Student: A phenylalanine on one helix of our target, the Gag protein of Dreissena polymorpha, touches both chains of this antibody Fv.

The target is: MERRFGSKELPETSRAKFQQATQQPGETLEDWADRVSTLATPAFRDLPDQFGQREAVSKFCQFCIDREAGKHVCFERPRTIQQAVDLVRHHQYVTQVVDGKKAKNMIKK

The starting design is: VH: QVQLQESGPGLVKPSQTLSLTCSFSGFSGSFSDVEVGWIRQPSGKGLEWLAHIFEEGLKFYNPSLKSRLTISKDTSKNQVSLKITSVTAADTAVYFCARAEGFEGSFGSWGQGTLVTVSS VL: DIQMTQSTSSLSASVGDRVTITCRASQSVGFSLNWYQQKPGKAVKLLIYWTDELQSGVPSRFSGSGSGTDYTLTISSLQQEDFATYFCQQSFSLPFTFGQGTKLEIK

This is the structural model for those sequences.
């Protein structure tokens, strides 16, 4: 009996890399998105494409350095990583305008 | 208010097929978009996820039940069904259906549960 | 499969106590950690979703947090109706898995 038919050695190794990945210091949102997409493809090769895309979007959003922006964007349920990138960037822009005055330039306390 | 109701046979003999139905009411929006999971709890034990049907229609099954499971959705009746073949006493449990949220994957609405006893 | 471990199976406490229940994931599950309450003979109730989001209708004495693979549910001032079993659940990866539960009992 050839028990290793359809071996998933590449998916298992790729899933481990995918699972461990988080946005690194200095990594842009675009570079993080690209890296997530690159890791997700082999990690979920044996599953429907829609499921792999769902997992990639979730990883991107949940493991951004900006935890609050990523969480907010997940609740908006983006369908693609590019949509998720755009939403995170927008949230960061709005947050910088509103909260940046309180956090960074509040010397007048 | 979304409400879920499990319906099942109560008593099933060993080796038979257990069929469960989850009916939704008070629901707004498209039922094709609703995600549903089936969870069971043997007496005095923890919760065990059994099967899930996602918004896209993708179905996943707990591997521990070795393909004895079939989940299906009937959008015309606002129902989700679960079948478990070749039941044994180990399948005696309270069975819940629950609505899951997309990425959140939390089960925000649960039925009250239906007890299924497998006995000769 | 991602294992969820609730190392304390039973916890005794008194009304008014601050109670912390812990859950550890075998790997990081991000925000995708949910908390449920179960009382005998009743449907399961979602308390906290995505680590720290309070479900509608749940009292504000309940809160959640997480760091790394460690997640906690906190009840700031225990009430009579809070004696129940509490489960964590990860929804990050299939199969979805639950902790074994922590039963909160009257001391």
């Amino acid at each position: 009996m050839e028990r290793r038919f359809g071996s998933k050695e590449l998916p298992e190794t790729s899933r481990a890399k995918f699972q461990q990945a988080t946005q690194q210091p200095g990594e842009t949102l675009e570079d993080w998105a690209d890296r997530v997409s690159t890791l997700a493809t082999p990690a979920f090769r044996d599953l429907p494409d829609q499921f792999g895309q769902r997992e990639a979007v979730s990883k991107f959003c949940q493991f951004c350095i900006d935890r609050e922006a990523g969480k907010h964007v997940c609740f908006e349920r983006p369908r693609t990583i590019q949509q998720a990138v755009d939403l995170v960037r927008h949230h960061q822009y709005v947050t910088q305008v509103v909260d940046g005055k309180k956090a960074k330039n509040m010397i007048k306390k | 208010q979304v409400q879920l109701q499990e319906s099942g046979p109560g008593l099933v003999k060993p080796s038979q097929t257990l069929s469960l139905t989850c009916s939704f009411s008070g629901f707004s929006g498209s039922f094709s978009d609703v995600e549903v999971g089936w969870i069971r709890q043997p007496s005095g034990k923890g919760l065990e996820w059994l099967a899930h049907i996602f918004e896209e229609g993708l179905k996943f099954y707990n591997p521990s039940l070795k393909s004895r499971l079939t989940i299906s959705k009937d959008t015309s009746k606002n129902q989700v069904s679960l079948k478990i073949t070749s039941v044994t006493a180990a399948d005696t449990a309270v069975y819940f259906c629950a609505r899951a949220e997309g990425f959140e994957g939390s089960f925000g609405s649960w039925g009250q549960g239906t007890l299924v006893t497998v006995s000769s | 499969d991602i294992q969820m471990t609730q190392s304390t199976s039973s916890l005794s406490a008194s009304v008014g106590d601050r109670v912390t229940i812990t859950c550890r994931a075998s790997q990081s599950v991000g925000f995708s950690l949910n908390w449920y309450q179960q009382k005998p003979g009743k449907a399961v109730k979602l308390l906290i979703y995505w680590t720290d989001e309070l479900q509608s209708g749940v009292p504000s004495r309940f809160s959640g947090s997480g760091s790394g693979t460690d997640y906690t549910l906190t009840i700031s001032s225990l009430q009579q109706e809070d004696f129940a079993t509490y489960f964590c659940q990860q929804s990050f990866s299939l199969p979805f898995t639950f902790g074994q539960g922590t039963k909160l009992e009257i001391k």

Tutor: That is Phe51. Numbering is sequential along each chain; binder residues are marked heavy or light, and all others are the target's. Every structure and outcome here is computed rather than measured. Each round mutates the best design so far, the reference.

Student: Heavy Phe103 rests on Cys74, light Gly30 grazes Gln62 and Phe63, and light Asp52 salt-bridges Lys71. Would heavy F103I with light G30A and D52P be a step backward?

Tutor: Yes, predicted binding worsens greatly. No reliable pose emerges, and the blame cannot be assigned to one mutation.

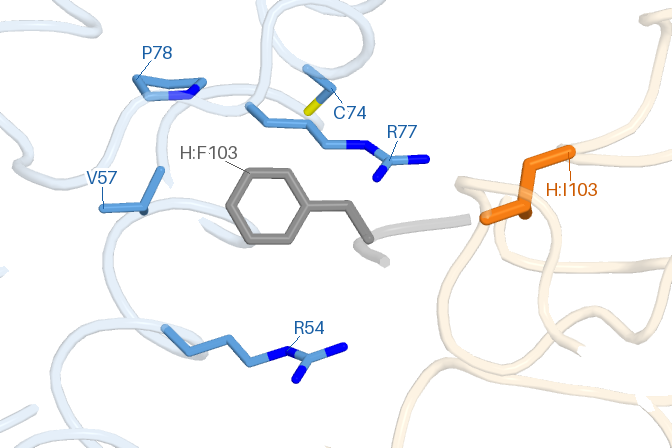
Heavy F103I overlaid on the earlier pose near Cys74 and Arg77, with the old side chain gray, the new orange and target residues blue. Dashes in these pictures mark polar contacts in a single prediction; the description keeps to bonds found in a majority of the models.

Student: Heavy Glu35, in CDR-H1, has no steady target contact. Is E35Y neutral?

Tutor: No, it is predicted to be very detrimental, leaving the pose uncertain. Target contacts don't explain this.

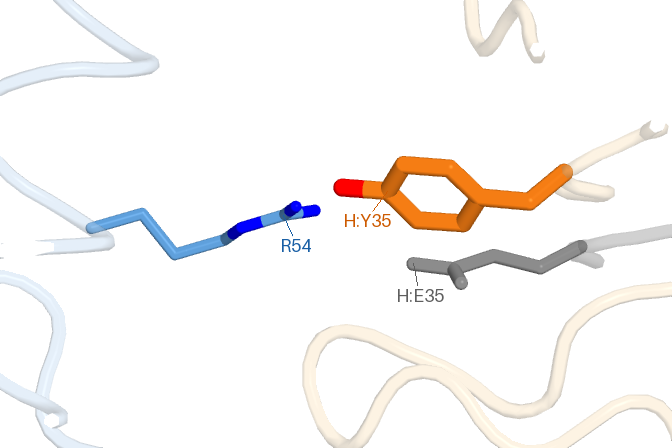
Heavy E35Y, with Arg54.

Student: Light Phe31, in CDR-L1, lies against Gln62, Arg67 and Lys71, with a backbone hydrogen bond to Gln62. Should F31D improve the binder?

Tutor: No, expect a steep decline, with no dependable pose. Despite the positive charges nearby, a ring against those long side chains probably serves better than a carboxylate.

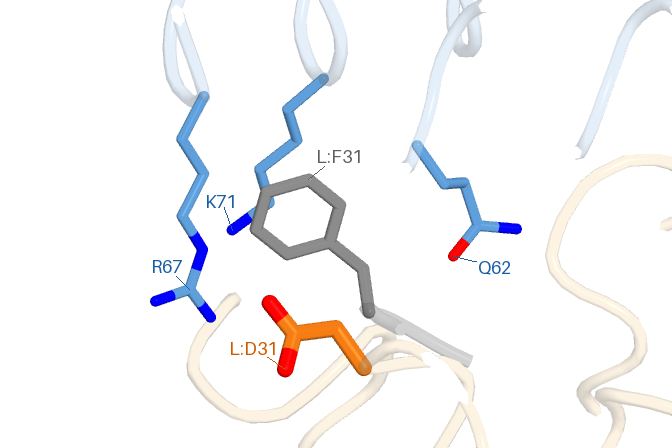
Light F31D overlaid on the earlier pose, with Gln62, Arg67 and Lys71.

Student: Heavy Gly102 brushes Arg77, and light Ser28 contacts Phe63. Is heavy G102N with light S28Q a downgrade?

Tutor: No, a predicted upgrade, and the new reference. Heavy Asn102 gains a backbone hydrogen bond to Arg77, light Gln28 keeps Phe63, and heavy Phe60 reaches Leu47. These may outweigh losses that include heavy Glu104's salt bridge to Arg77, though neither mutation is isolated.

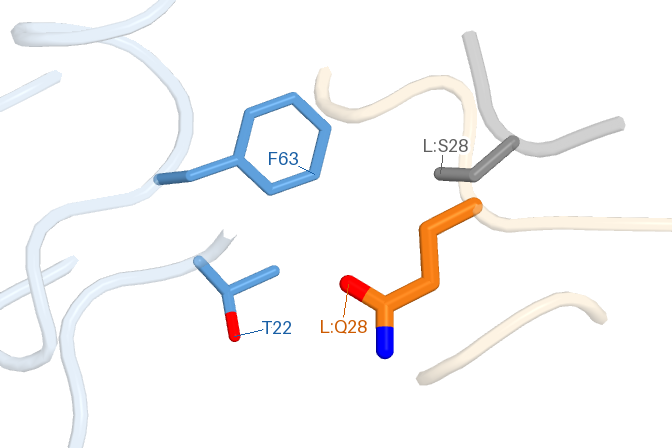
Light S28Q, with Thr22 and Phe63.

Student: Heavy Glu56 now salt-bridges Arg54. What is expected of heavy E56K with light Q28S, which restores serine against Phe63?

Tutor: Probably diminished binding. The serine keeps that contact, but heavy Lys56 loses the bridge and approaches Arg79, so charge reversal is the likelier culprit.

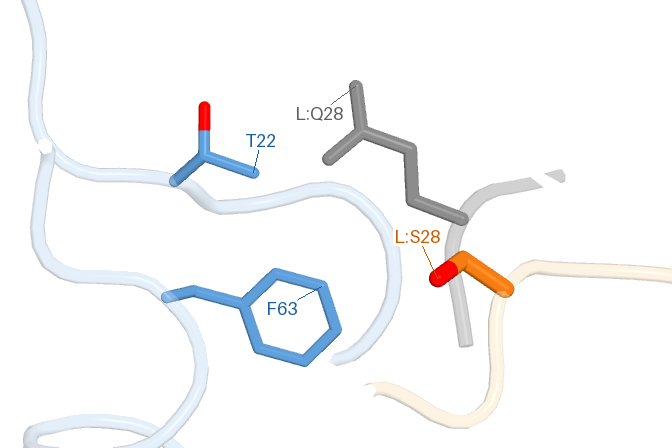
Light Q28S, with Thr22 and Phe63.

Student: Heavy Leu58, in CDR-H2, sits against Pro48 and Phe51. Does L58W lose affinity?

Tutor: No, it gains a great deal of predicted affinity and becomes the reference. Tryptophan keeps both contacts and adds Gln50 and Arg54, its broad indole presumably covering surface that leucine cannot.

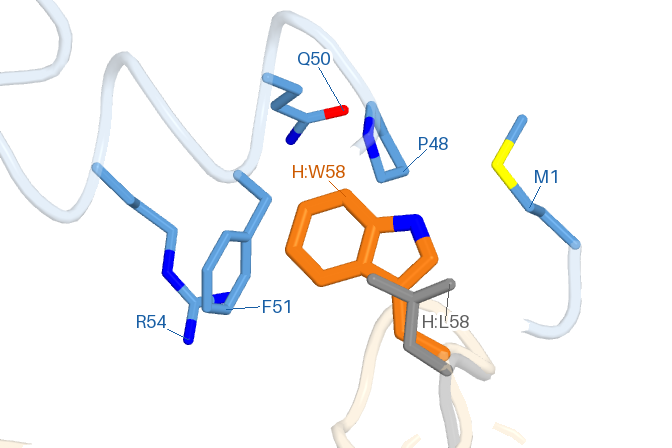
Heavy L58W, with Pro48, Gln50, Phe51 and Arg54.

Student: Light Gly30 skims Gln62 and Phe63, and light Leu94 meets Phe51. Would light G30N with L94V set us back?

Tutor: Yes, modelled binding worsens sharply. The pose shifts, putting light Asn30 on Phe63 and light Val94 on Gln19. Two salt bridges to Arg54 and the hydrogen bond to Arg77 disappear, plausibly explaining the drop.

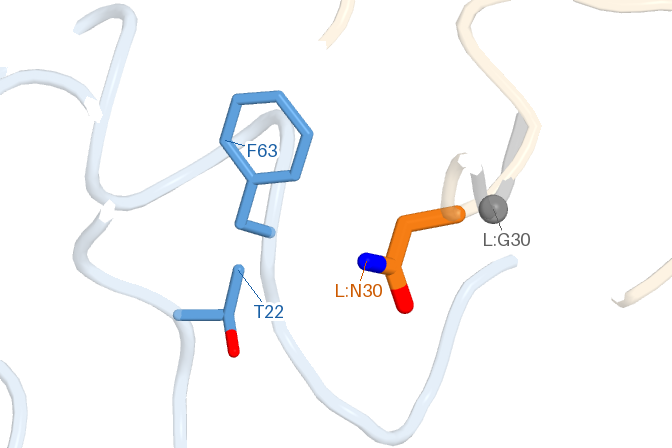
Light G30N near Thr22 and Phe63, with the old binder overlaid on the new pose.

Student: Heavy Phe60 touches Leu47 and Phe51, heavy Tyr61 has no steady partner, and light Phe31 covers Gln62, Arg67 and Lys71. Are heavy F60R and Y61N with light F31I neutral?

Tutor: No, they are computed to be highly detrimental, and no convincing pose remains. Removing two contacting rings may be responsible.

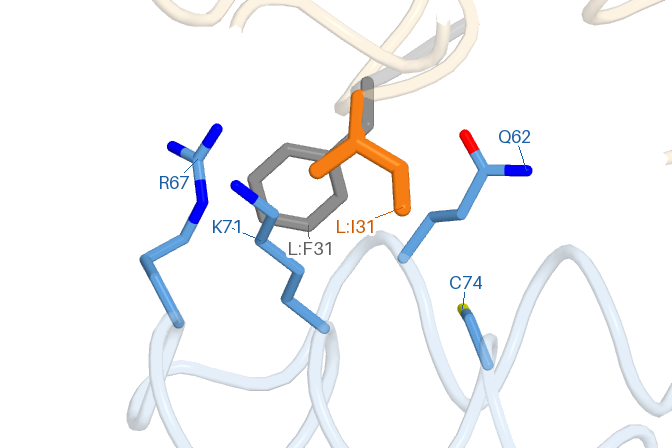
Light F31I, with Gln62, Arg67 and Lys71.

Student: Heavy Trp58 spans Pro48, Gln50, Phe51 and Arg54. If we introduce W58S, should the binder improve?

Tutor: No, expect a large decline. Serine only grazes Pro48, which suggests that this position needs bulk.

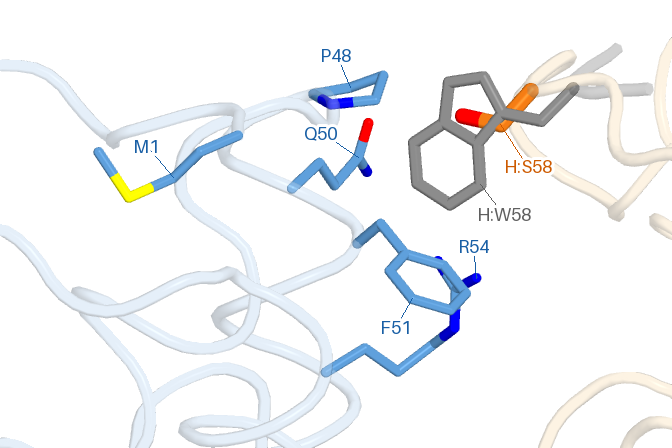
Heavy W58S, with Pro48, Gln50, Phe51 and Arg54.

Student: Should heavy F60Y, at the ring touching Leu47 and Phe51, count as a downgrade?

Tutor: Yes, a predicted downgrade. Tyrosine holds no steady target contact, perhaps because its hydroxyl suits this greasy patch poorly.

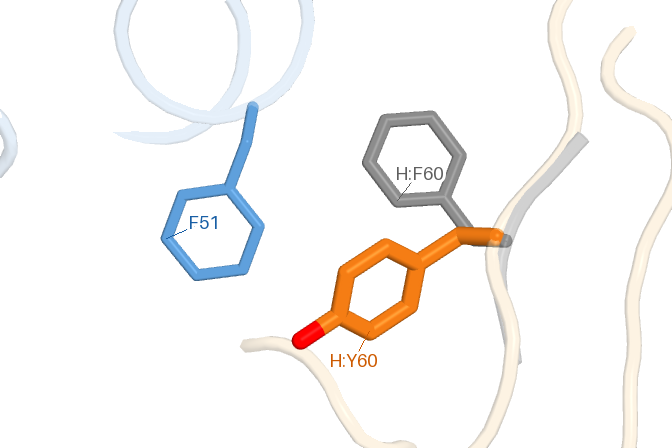
Heavy F60Y near Phe51, with the old binder overlaid on the new pose.

Student: Light Val29 and Gly30 only just reach the target's Gln62 and Phe63, while light Leu94 contacts Phe51. What should we expect from light V29Y, G30R and L94Y?

Tutor: Probably much weaker binding. Light Tyr29 brushes Phe63 and light Tyr94 keeps Phe51. Light Arg30 hydrogen-bonds to the Gln62 and Cys64 backbones but sits near positive Arg67. Light Phe31 and light Ser32 lose their backbone bonds to Gln62, so the new contacts may displace better ones.

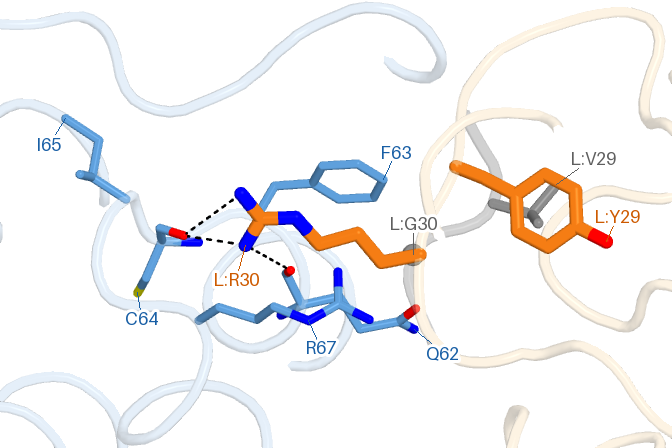
Light G30R and V29Y, with Gln62, Phe63, Cys64 and Arg67.

Student: Does heavy W58Y, replacing the indole over Pro48, Gln50, Phe51 and Arg54, lose affinity?

Tutor: Yes, predicted affinity falls. Tyrosine touches Leu47, Pro48 and Phe51 but misses Gln50 and Arg54, and heavy Phe60 loses Phe51. A single ring seems only a partial substitute.

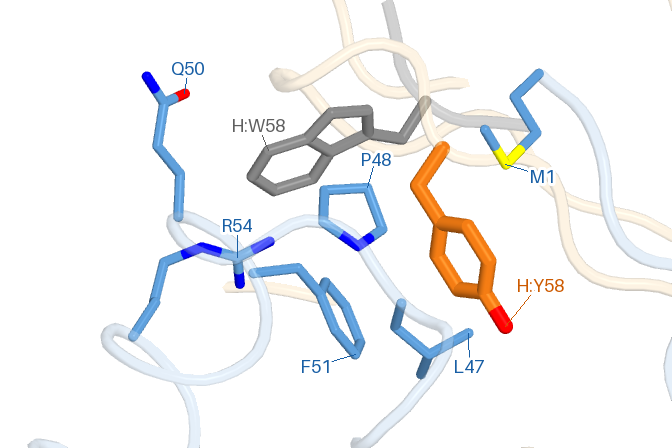
Heavy W58Y, with Leu47, Pro48, Gln50, Phe51 and Arg54.

Student: Heavy Glu56 pairs with Arg54, and light Asp52 with Lys71. Would heavy E56Q with light D52E be a step backward?

Tutor: No, the prediction is more like standing still, so the reference stays. Heavy Gln56 hydrogen-bonds to Arg54 and light Glu52 keeps its salt bridge, apparently adequate replacements.

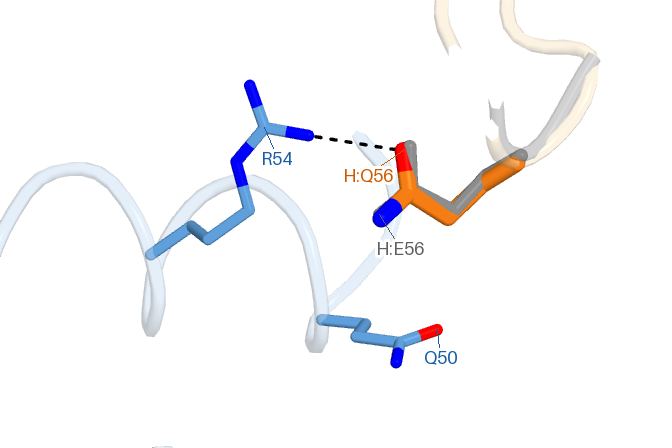
Heavy E56Q, with Gln50 and Arg54.

Student: Is light F31P neutral, at the residue against Gln62, Arg67 and Lys71?

Tutor: No, it is predicted to be severely detrimental, with no trustworthy pose. Proline restricts the backbone and, like aspartate, removes the aromatic ring, which may be their shared problem.

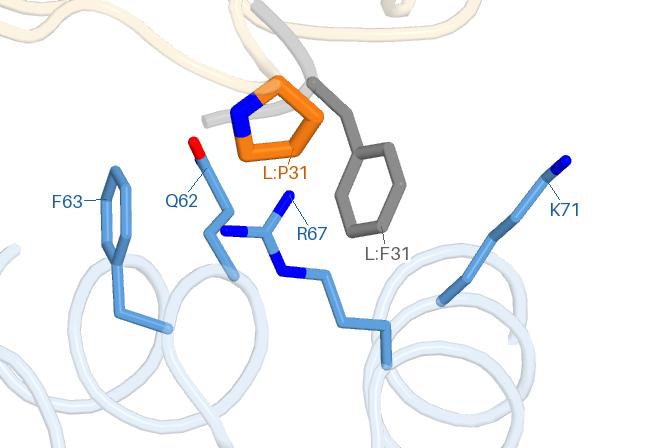
Light F31P, with Gln62, Arg67 and Lys71.

Student: Heavy Trp58 covers the patch around Phe51, light Leu94 touches Phe51 too, and heavy Tyr61 lacks a steady contact. Should heavy W58Q and Y61E with light L94F bring improvement?

Tutor: No, expect a decline. Heavy Gln58 retains only Gln50, and heavy Glu61 stays unengaged. Light Phe94 reaches Phe51, Arg54 and Glu55, but seemingly cannot make up for the indole.

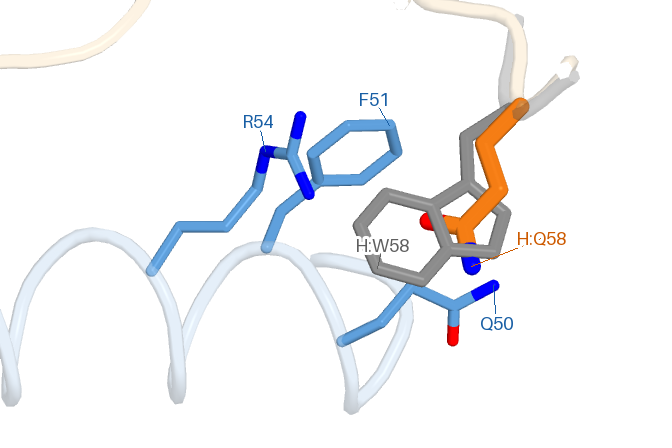
Heavy W58Q near Gln50, Phe51 and Arg54, with the old binder overlaid on the new pose.

Student: Heavy Lys59 has no steady target partner, light Gln28 meets Phe63, and light Phe92 touches the target's Lys59, Gln62 and Phe63. Is heavy K59H with light Q28L and F92L a downgrade?

Tutor: No, a computed upgrade, which becomes the reference. Both leucines lie against Phe63, while heavy His59 has no steady contact. Hydrophobic packing around that ring may help, but no single mutation can take the credit.

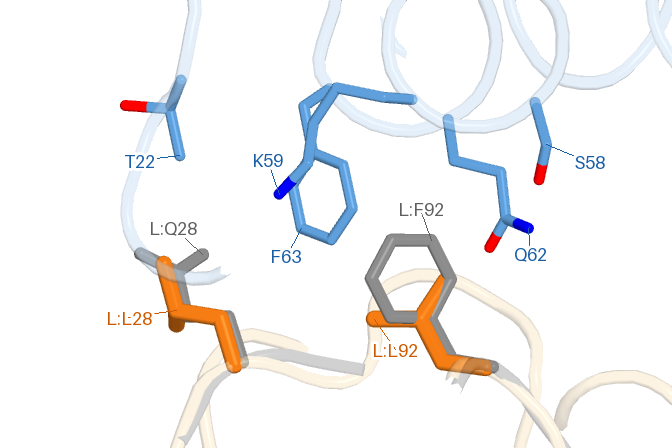
Light F92L and Q28L, with the target's Lys59, Gln62 and Phe63.

Student: Light Leu28 now rests on Phe63, and light Val29 skims Gln62 and Phe63. What is the expected outcome of light L28Y with V29W?

Tutor: Probably greatly diminished binding. The binder shifts, with light Tyr28 on Gln19, light Trp29 on Arg67, and heavy Phe60 off Leu47. Together, the rings may be too bulky for the earlier fit.

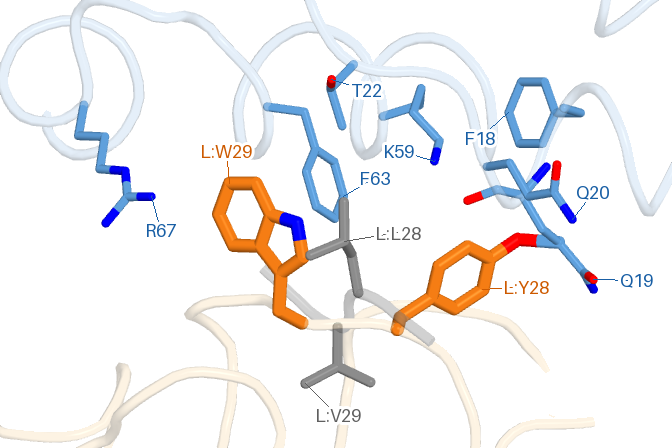
Light L28Y and V29W, with Gln19, Phe63 and Arg67.

Student: Which design is best overall?

Tutor: The one carrying heavy L58W, K59H and G102N with light S28L and F92L. It is predicted to bind far better than the start, with a confidently modelled interface.

Its sequence is: VH: QVQLQESGPGLVKPSQTLSLTCSFSGFSGSFSDVEVGWIRQPSGKGLEWLAHIFEEGWHFYNPSLKSRLTISKDTSKNQVSLKITSVTAADTAVYFCARAENFEGSFGSWGQGTLVTVSS VL: DIQMTQSTSSLSASVGDRVTITCRASQLVGFSLNWYQQKPGKAVKLLIYWTDELQSGVPSRFSGSGSGTDYTLTISSLQQEDFATYFCQQSLSLPFTFGQGTKLEIK

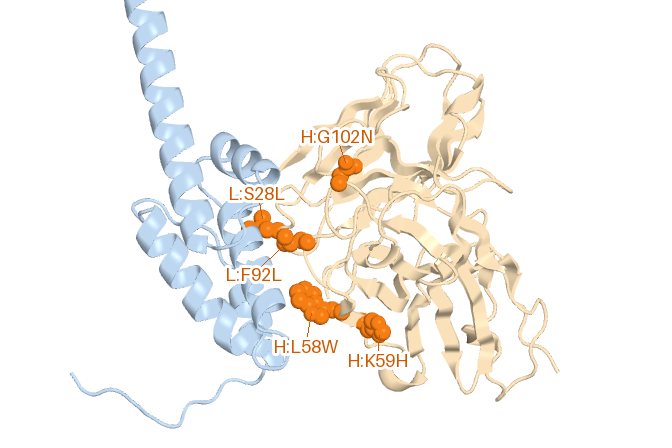
The final complex, target pale blue and binder pale orange, with side chains that differ from the start as orange spheres.

Student: What does this target want from a binder?

Tutor: The predictions favor tryptophan at heavy 58 and phenylalanine at heavy 60 around Phe51, plus phenylalanine at light 31 against Gln62, Arg67 and Lys71. Leucines at light 28 and 92 beside Phe63, and asparagine at heavy 102 by Arg77, are supported only in combinations. Acidic partners for Arg54 and Lys71 persist, although glutamine appears tolerable at heavy 56, and heavy Phe103, light Tyr49 and light Trp50 cover the Cys74 and Phe75 patch.

The predictions disfavor shrinking heavy 58, removing the aromatic ring at light 31, and tyrosine at heavy 35 or 60. Less certainly, since those mutations come with others, they also disfavor positive charge at heavy 56 and added bulk at light 29 or 30.